How do you grip a helix that offers mostly small or greasy side chains, when charged groups lie all around it? That is the problem this site on a Myxococcota thymidylate kinase poses for a 70-residue minibinder. Every structure and binding outcome here is a prediction, with no experiment behind it.

Target: MNEQPTAQAPRFVVFEGIDGSGTTTQQARVAERLRARGHRVHETREPSTGQIGELARALLAVVPGRPVTVDPAALALLFAADRLEHLTREVEPALARGEIVICDRYVISSWVYQSLECDGAWVRTLNARARWPDLTFVFDLDPTLALARVAQRRASTGQVVERFDVPQTQRDLARGYAEVLADQLDGVERVDASLSIDAVTEAIVGRCIAHGL

Starting binder: DDDLYLVKTVKIGKYTFFVFQDDDGNIIVVVMEEETGPKKAATYKDGKITLKEDAPYKEEVVEIIKKVLQ

In silico complex, binder last:
């Protein structure tokens, strides 16, 4: 007799946060820790590697001498469309195989990022059909501290960074994530991303275990 | 409102100090070591240097700020 999968344990897990908050690093670390506990883990991200995700990524790319001309509403639509295609093509099949999915960025990224230039209620409507994650970790980090991680990452790749900006957008994004946390949404938990890399990993893994993983 | 610029990176022992400055000349110094998360070490605002109680290399951080202000 096959045992029923533990439907009450979280299977679709999302990491959210501003650039430099550590979501990508922690995705890999947490995935390895859950695998060591006997789980199969599928790591993915948004924008996805599908055709819609690649188009969205291409439109965001900065090209010297070319002004950014894409309508913010068009971008919001592309991210929402990519999300639905990503769910169908990649996430839902992984869940059906009994894997845990850890996704770097998802619906809340659209709420926070796209509401800077689009009506927030409209952005939420665009994403209303997206599967809600079982568990979302929002990495809470001061944008100035996040800059230090970005600066360190660029230095370790051999890039000389003499100047870069923390645009008003980064502060607005951090405020957006803080507002989402304040809403106390189902399955959404704060991670103190100012902790050491290991302490953040232990905190997230501990929460996963507490939820039955 | 104000953009921050990375104006200096200084490594002292196991720590790396990132010195950010805004258009008004205010400074924020963030310290990291490989195994810890980033923390504010010091600020400069309104002509005053404020050091965090747990900041390493406090005298060196003050000198770094003074050199940036020159």
């Amino acid at each position: 007799m096959n045992e029923q999968p533990t439907a009450q344990a979280p299977r679709f897990v999302v990491f959210e946060g501003i650039d430099g908050s550590g979501t990508t690093t922690q995705q890999a670390r947490v995935a390895e820790r859950l695998r060591a506990r006997g789980h199969r883990v599928h790591e993915t991200r948004e924008p996805s590697t599908g055709q819609i995700g690649e188009l969205a990524r291409a439109l965001l790319a900065v090209v010297p001498g070319r002004p950014v001309t894409v309508d913010p509403a068009a971008l919001a639509l592309l991210f929402a469309a990519d999300r639905l295609e990503h769910l169908t093509r990649e996430v839902e099949p992984a869940l059906a195989r009994g894997e845990i999915v850890i996704c770097d960025r998802y619906v809340i990224s659209s709420w926070v990022y796209q509401s800077l230039e689009c009506d927030g209620a409209w952005v939420r409507t665009l994403n209303a059909r997206a599967r809600w994650p079982d568990l979302t970790f929002v990495f809470d980090l001061d944008p100035t501290l996040a800059l230090a991680r970005v600066a360190q990452r660029r230095a370790s790749t051999g890039q000389v960074v003499e100047r870069f900006d923390v645009p008003q957008t980064q502060r607005d994004l951090a405020r957006g994530y803080a507002e989402v946390l304040a809403d106390q949404l189902d399955g959404v938990e704060r991670v103190d991303a100012s902790l050491s890399i290991d302490a953040v990993t232990e905190a997230i893994v501990g929460r996963c275990i507490a939820h039955g993983l | 409102d104000d953009d921050l610029y990375l104006v200096k990176t200084v490594k002292i022992g196991k720590y790396t100090f990132f010195v950010f400055q805004d258009d008004d000349g205010n400074i924020i110094v963030v310290v990291m070591e490989e195994e810890t998360g980033p923390k504010k070490a010091a600020t400069y605002k309104d002509g005053k240097i404020t050091l965090k109680e747990d900041a390493p290399y406090k005298e060196e951080v003050v000198e770094i700020i003074k050199k940036v202000l020159q």

Residues numbered above 140 are the target's, and those up to 70 are the binder's. The binder lays Leu4, Phe18, Phe20, Ile28, Val30 and Met32 from its strands against the target's helical stretch from Thr144 to Gln152. Tyr5 and Leu6 meet Arg163 and Phe164, and Lys40 forms a salt bridge with Asp142. Each round edits the parent, the best design so far.

Q: Does E35D/P38V impair binding to the target?

A: No, predicted binding is left intact, and the parent stays. In a binder loop, Val38 rests on Leu145 and Arg149 as proline does. Glu35 only grazes Ser196 and Ile197, so shortening it probably sacrifices little.

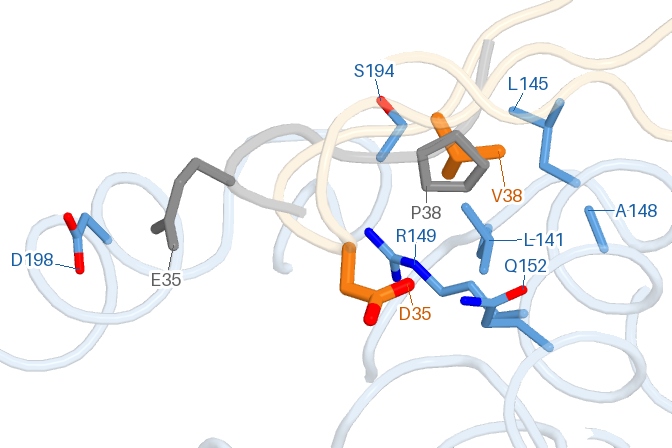
E35D/P38V near Leu145, Arg149 and Ser194, with old side chains gray, new ones orange and target residues blue. Here and below, any dashes link polar atoms that lie close in one sampled model; the description keeps to bonds found in a majority of the models.

Q: Would the F18Y/P38V variant bind less well than the parent?

A: Yes, it is predicted to bind less well. Phe18, on the second strand, covers Ala148, Ala151 and Gln152, and tyrosine adds a hydroxyl there. The variant cannot be placed reliably, so contacts do not explain the loss.

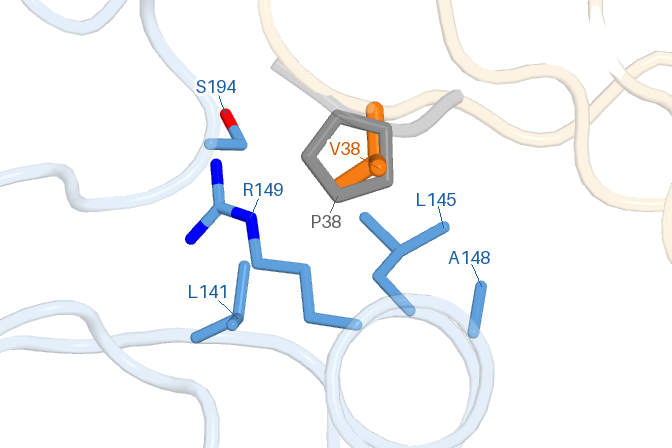
P38V beside target Leu145, Ala148 and Arg149.

Q: Does E35A/P38L/K40W strengthen or weaken the complex?

A: It weakens the modelled complex and leaves its geometry uncertain. Tryptophan on the fourth strand cannot replace Lys40's salt bridge to Asp142. That is a plausible cost, though the two loop edits may contribute.

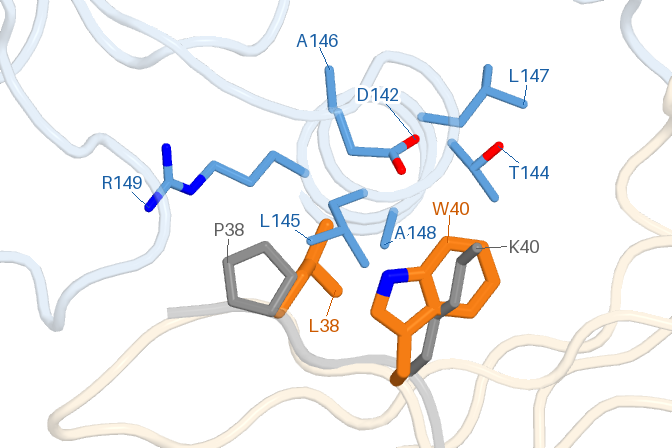
P38L/K40W laid onto the parent's pose, near target Asp142, Leu145 and Arg149.

Q: Does D3N/L6I/V30L undermine what the parent does well?

A: Yes, predicted binding falls sharply, and no dependable pose emerges. In the parent, Leu6 meets Phe164 and Val30 sits on Leu145 and Ala148. Both replacements stay hydrophobic, so shape may be the trouble, although no edit is isolated.

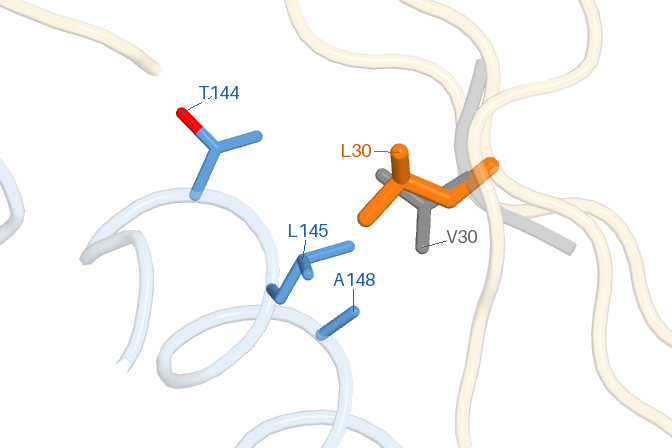
V30L beside target Thr144, Leu145 and Ala148.

Q: Suppose D3L/Y5T/K40A were present. Would this be a poorer binder?

A: Yes, a poorer one is predicted, with its placement unclear. Removing Asp3's charge near Asp165 might help, but losing Tyr5's ring and hydrogen bond at Arg163, along with Lys40's salt bridge, may outweigh that.

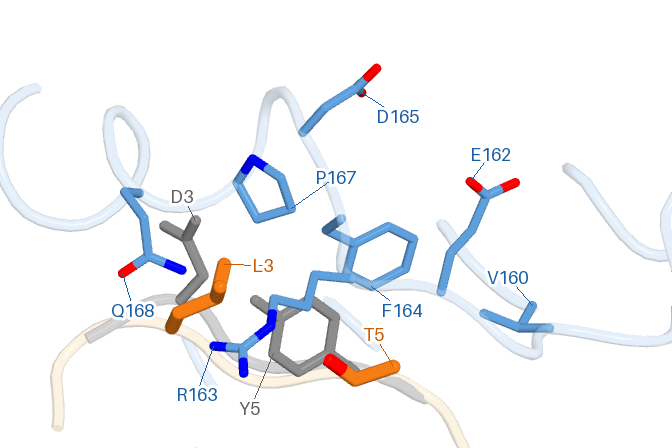
D3L/Y5T near target Arg163, Phe164 and Asp165.

Q: Does L4I impair binding?

A: No, computed binding holds, and the parent is retained. On the first strand, Leu4 nestles against Thr144, Leu147 and Val166. Isoleucine branches closer to the backbone and only skims Thr144, Leu147, Pro167 and Arg171, suggesting that leucine's packing is dispensable.

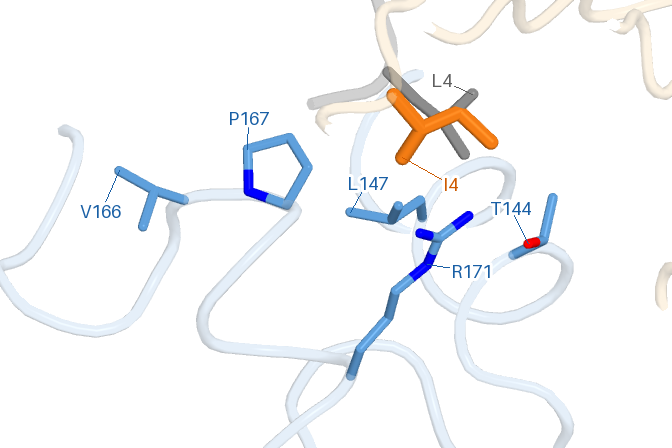
L4I among target Thr144, Leu147, Val166 and Arg171.

Q: Would L4I/V30I/G37T bind less well than the parent?

A: No, it is expected to bind about as well, and the parent stays. Ile4 moves to Arg171, Ile30 additionally reaches Thr144, and Thr37 touches Ser194 while hydrogen bonding to Leu195's backbone. Tyr5's packing on Arg163 and Lys40's salt bridge disappear, perhaps cancelling those gains.

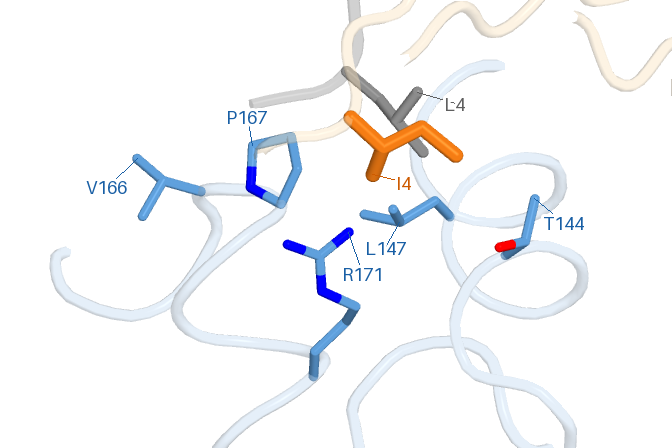
L4I with target Val166, Pro167 and Arg171.

Q: Does D3E/L6F/E35L strengthen or weaken the complex?

A: It greatly weakens the predicted complex, leaving no trustworthy arrangement to inspect. Glu3 retains the negative charge near Asp165, Phe6 may crowd Phe164, and Leu35 makes a charged loop position greasy. Any of these could contribute.

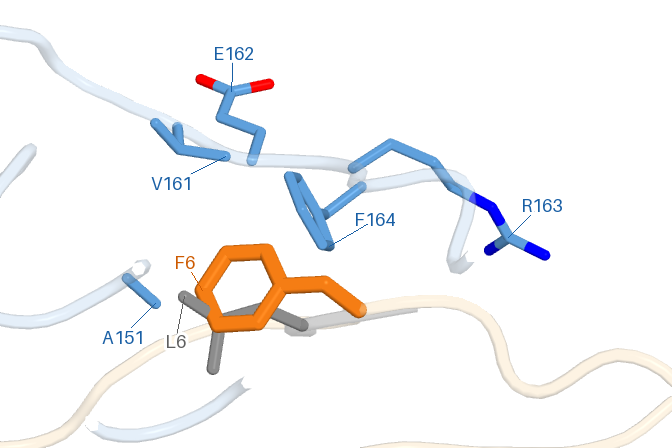
L6F near target Ala151, Arg163 and Phe164.

Q: Does D1E/I28M/E35L undermine the parent's fit?

A: Yes, severely, by prediction. Asp1 only brushes Arg171, whereas Ile28 on the third strand leans on Thr144, where a longer methionine might fit poorly. E35L is also suspect, and without a reliable structure the cause stays open.

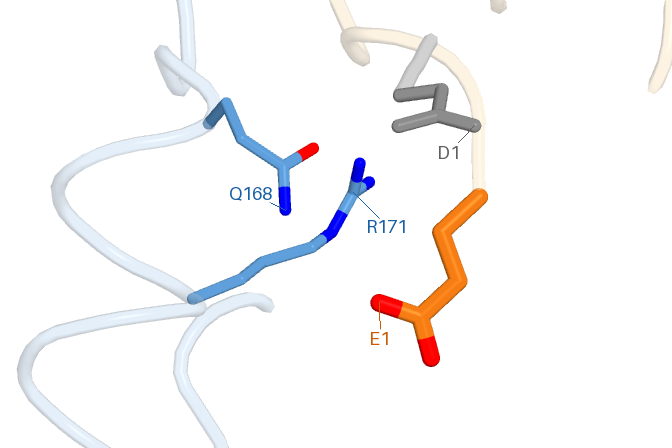
D1E laid onto the parent's pose, near target Gln168 and Arg171.

Q: Suppose D3N/F18Y/G37P were present. Would this be a poorer binder?

A: No, it is predicted to be a better one, and it becomes the parent. Asn3 removes the like charge beside Asp165 and lightly touches Gln168. Tyr18 keeps phenylalanine's partners, and Pro37 settles on Leu195 and Ser196, which glycine hardly reaches. Tyr5 loses its packing on Arg163. Charge relief and a stiffer, better packed loop are plausible reasons for the gain, but the edits cannot be separated.

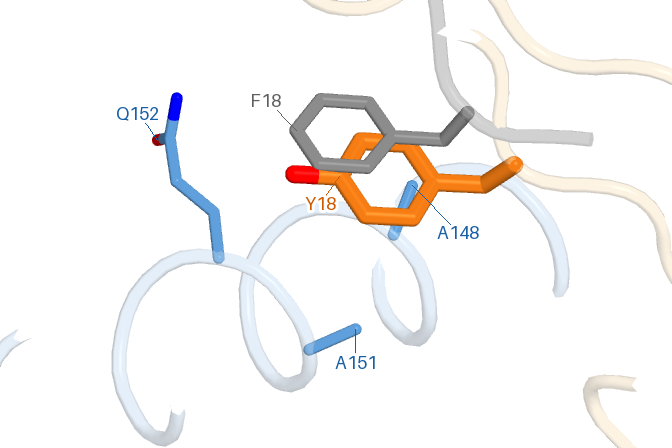
F18Y against target Ala148, Ala151 and Gln152.

Q: Does P38V impair binding of this new parent?

A: Yes, predicted binding is badly impaired, and the edit is dropped. Pro38 lies on Leu145 and Arg149, but valine's position is unresolved. This version of the loop may depend on proline's constrained backbone.

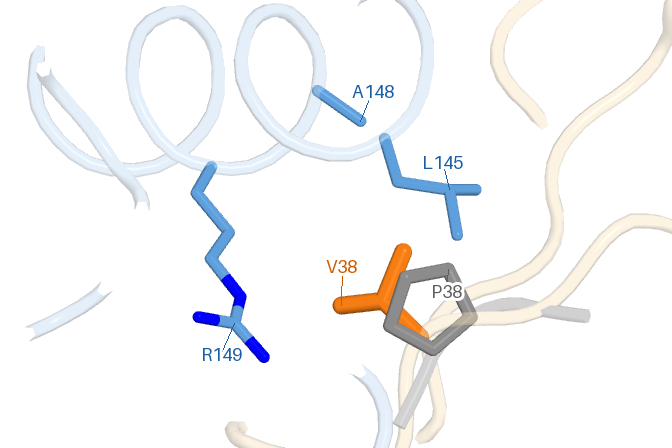
P38V near target Leu145, Ala148 and Arg149.

Q: Would D2N/L4I/T36G bind less well than the parent?

A: No, it is computed to bind better, and all three edits carry forward. Asp2's glancing contact with Gln168 gives way to a hydrogen bond from Asn2's backbone to Arg171. Ile4 keeps leucine's current contact with Arg171 and adds Pro167. Position 36 has no steady target contact before or after, so any effect of glycine is probably on loop shape.

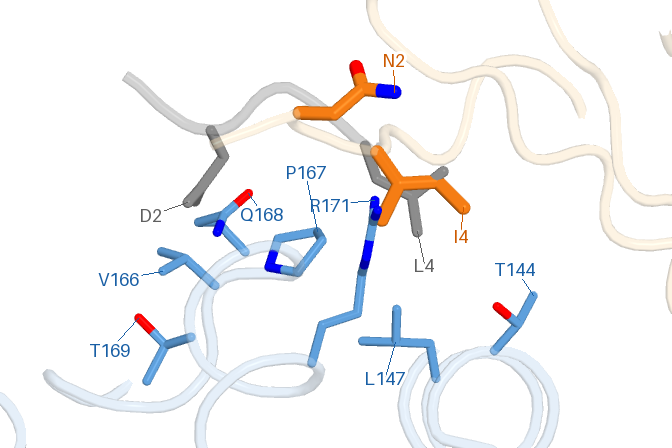
D2N/L4I near target Pro167, Gln168 and Arg171.

Q: Does P38V, made on this parent, strengthen or weaken the complex?

A: It strengthens the modelled complex and is kept. Val38 retains Leu145 and Arg149 and adds Ser194, through both packing and a hydrogen bond between backbones. Elsewhere, Ile4 trades Arg171 for Val166, while Tyr5 and Leu6 regain Arg163 and Phe164.

Unlike proline, valine has a backbone NH to donate. Yet the same edit fares badly before D2N/L4I/T36G arrives, so its value depends on context. Nearby Gly36 may give the loop the freedom to form that bond.

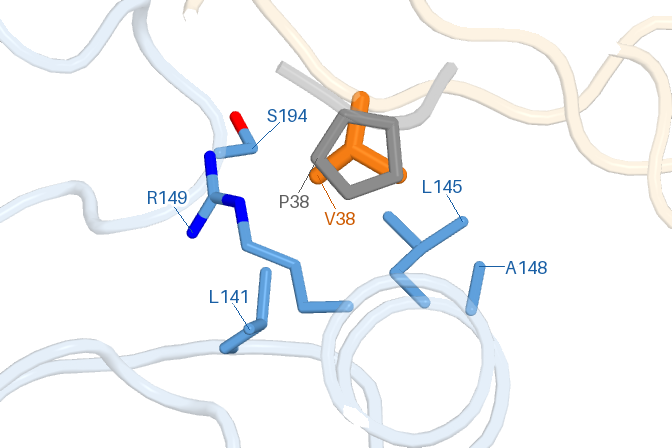
P38V with target Leu145, Arg149 and Ser194.

Q: Does Y5E/V38A undermine what the parent does well?

A: Yes, predicted binding drops steeply. Tyr5 lies against Arg163 and Asp165, while Glu5 merely grazes Pro167, perhaps repelled by the aspartate. The smaller Ala38 keeps Leu145 but loses Arg149 and Ser194. The binder shifts, also losing Leu6's contact with Phe164 and Glu35's backbone bond to Ile197.

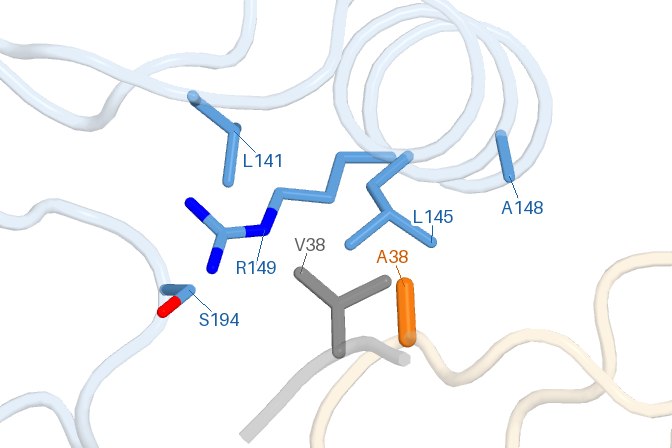
V38A beside target Leu145, Arg149 and Ser194.

Q: Suppose E35I were present. Would this be a poorer binder?

A: Yes, a far poorer one in the prediction. Ile35 preserves both the packing and the backbone hydrogen bond with Ile197, and Glu34 even gains a backbone bond to Gln152. The contacts do not explain this loss.

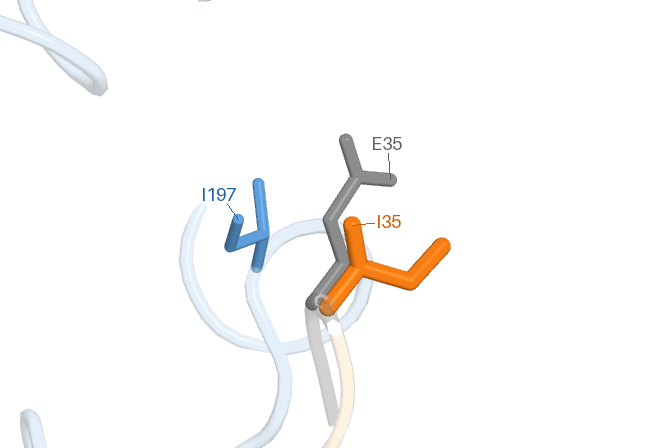
E35I beside target Ile197.

Q: Does N2D/Y5E/V38L impair binding?

A: Yes, computed binding suffers greatly. Asp2 keeps the backbone bond to Arg171, and Leu38 keeps the one to Ser194 while reaching Leu141. Glu5, however, has no steady partner, and its neighbours Ile4 and Leu6 leave Val166 and Phe164. Y5E is the likeliest cause, though it is never tested alone.

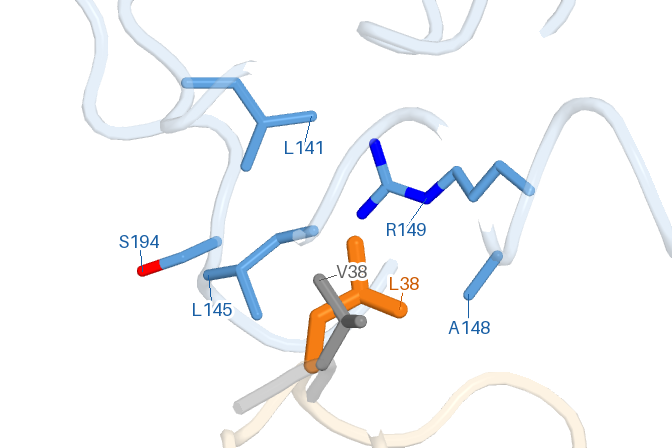
V38L among target Leu141, Leu145, Arg149 and Ser194.

Q: Would I28T/E59D bind less well than the parent?

A: No, it is predicted to bind better, and both edits are kept. Thr28 rests on Thr144 as isoleucine does, and Val30 now reaches Thr144 too. A smaller, more polar side chain may suit this polar partner. Position 59, in the binder's helix, makes no steady target contact either way, but could contribute indirectly.

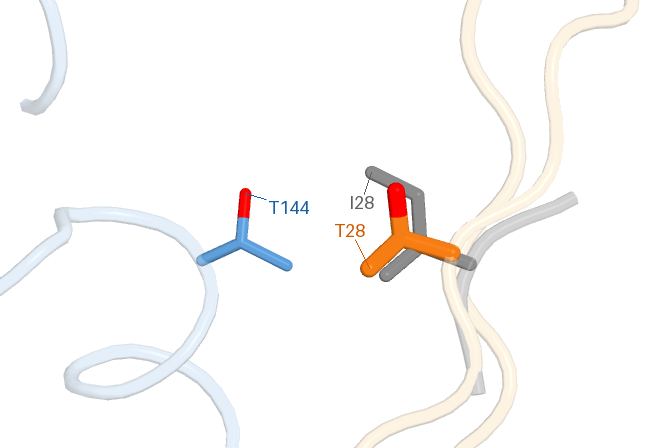
I28T against target Thr144.

That round yields the best design overall, predicted to bind far better than the start. It carries D2N/D3N/L4I/F18Y/I28T/T36G/G37P/P38V/E59D.

Final binder: DNNIYLVKTVKIGKYTFYVFQDDDGNITVVVMEEEGPVKKAATYKDGKITLKEDAPYKDEVVEIIKKVLQ

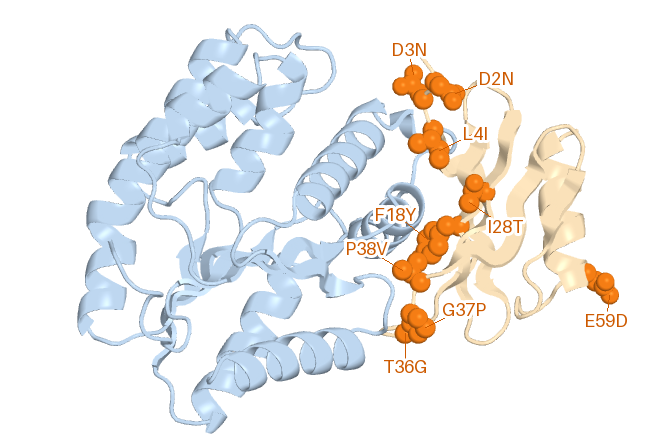
The final complex, with the target pale blue, the binder pale orange and side chains that differ from the start as orange spheres.

The predictions favor a largely hydrophobic sheet over the target helix: aromatic rings at binder positions 18 and 20, Val30 and Met32 around Ala148, and a compact residue at 28 against Thr144. Lys40 supplies a positive partner for Asp142. Near the N-terminus, they favor neutral residues at 2 and 3, an aliphatic side chain at 4 against Val166, and Tyr5 and Leu6 over Arg163 and Phe164. In the loop, they favor Glu35, Gly36, Pro37 and Val38 together, covering Ser194 to Ile197 with a backbone hydrogen bond at each end.

They disfavor isoleucine at 35 and, less certainly because the edits come in groups, glutamate at 5, replacing Leu6 and removing Lys40. They also caution against carrying Val38 into a design without the edits that accompany it here.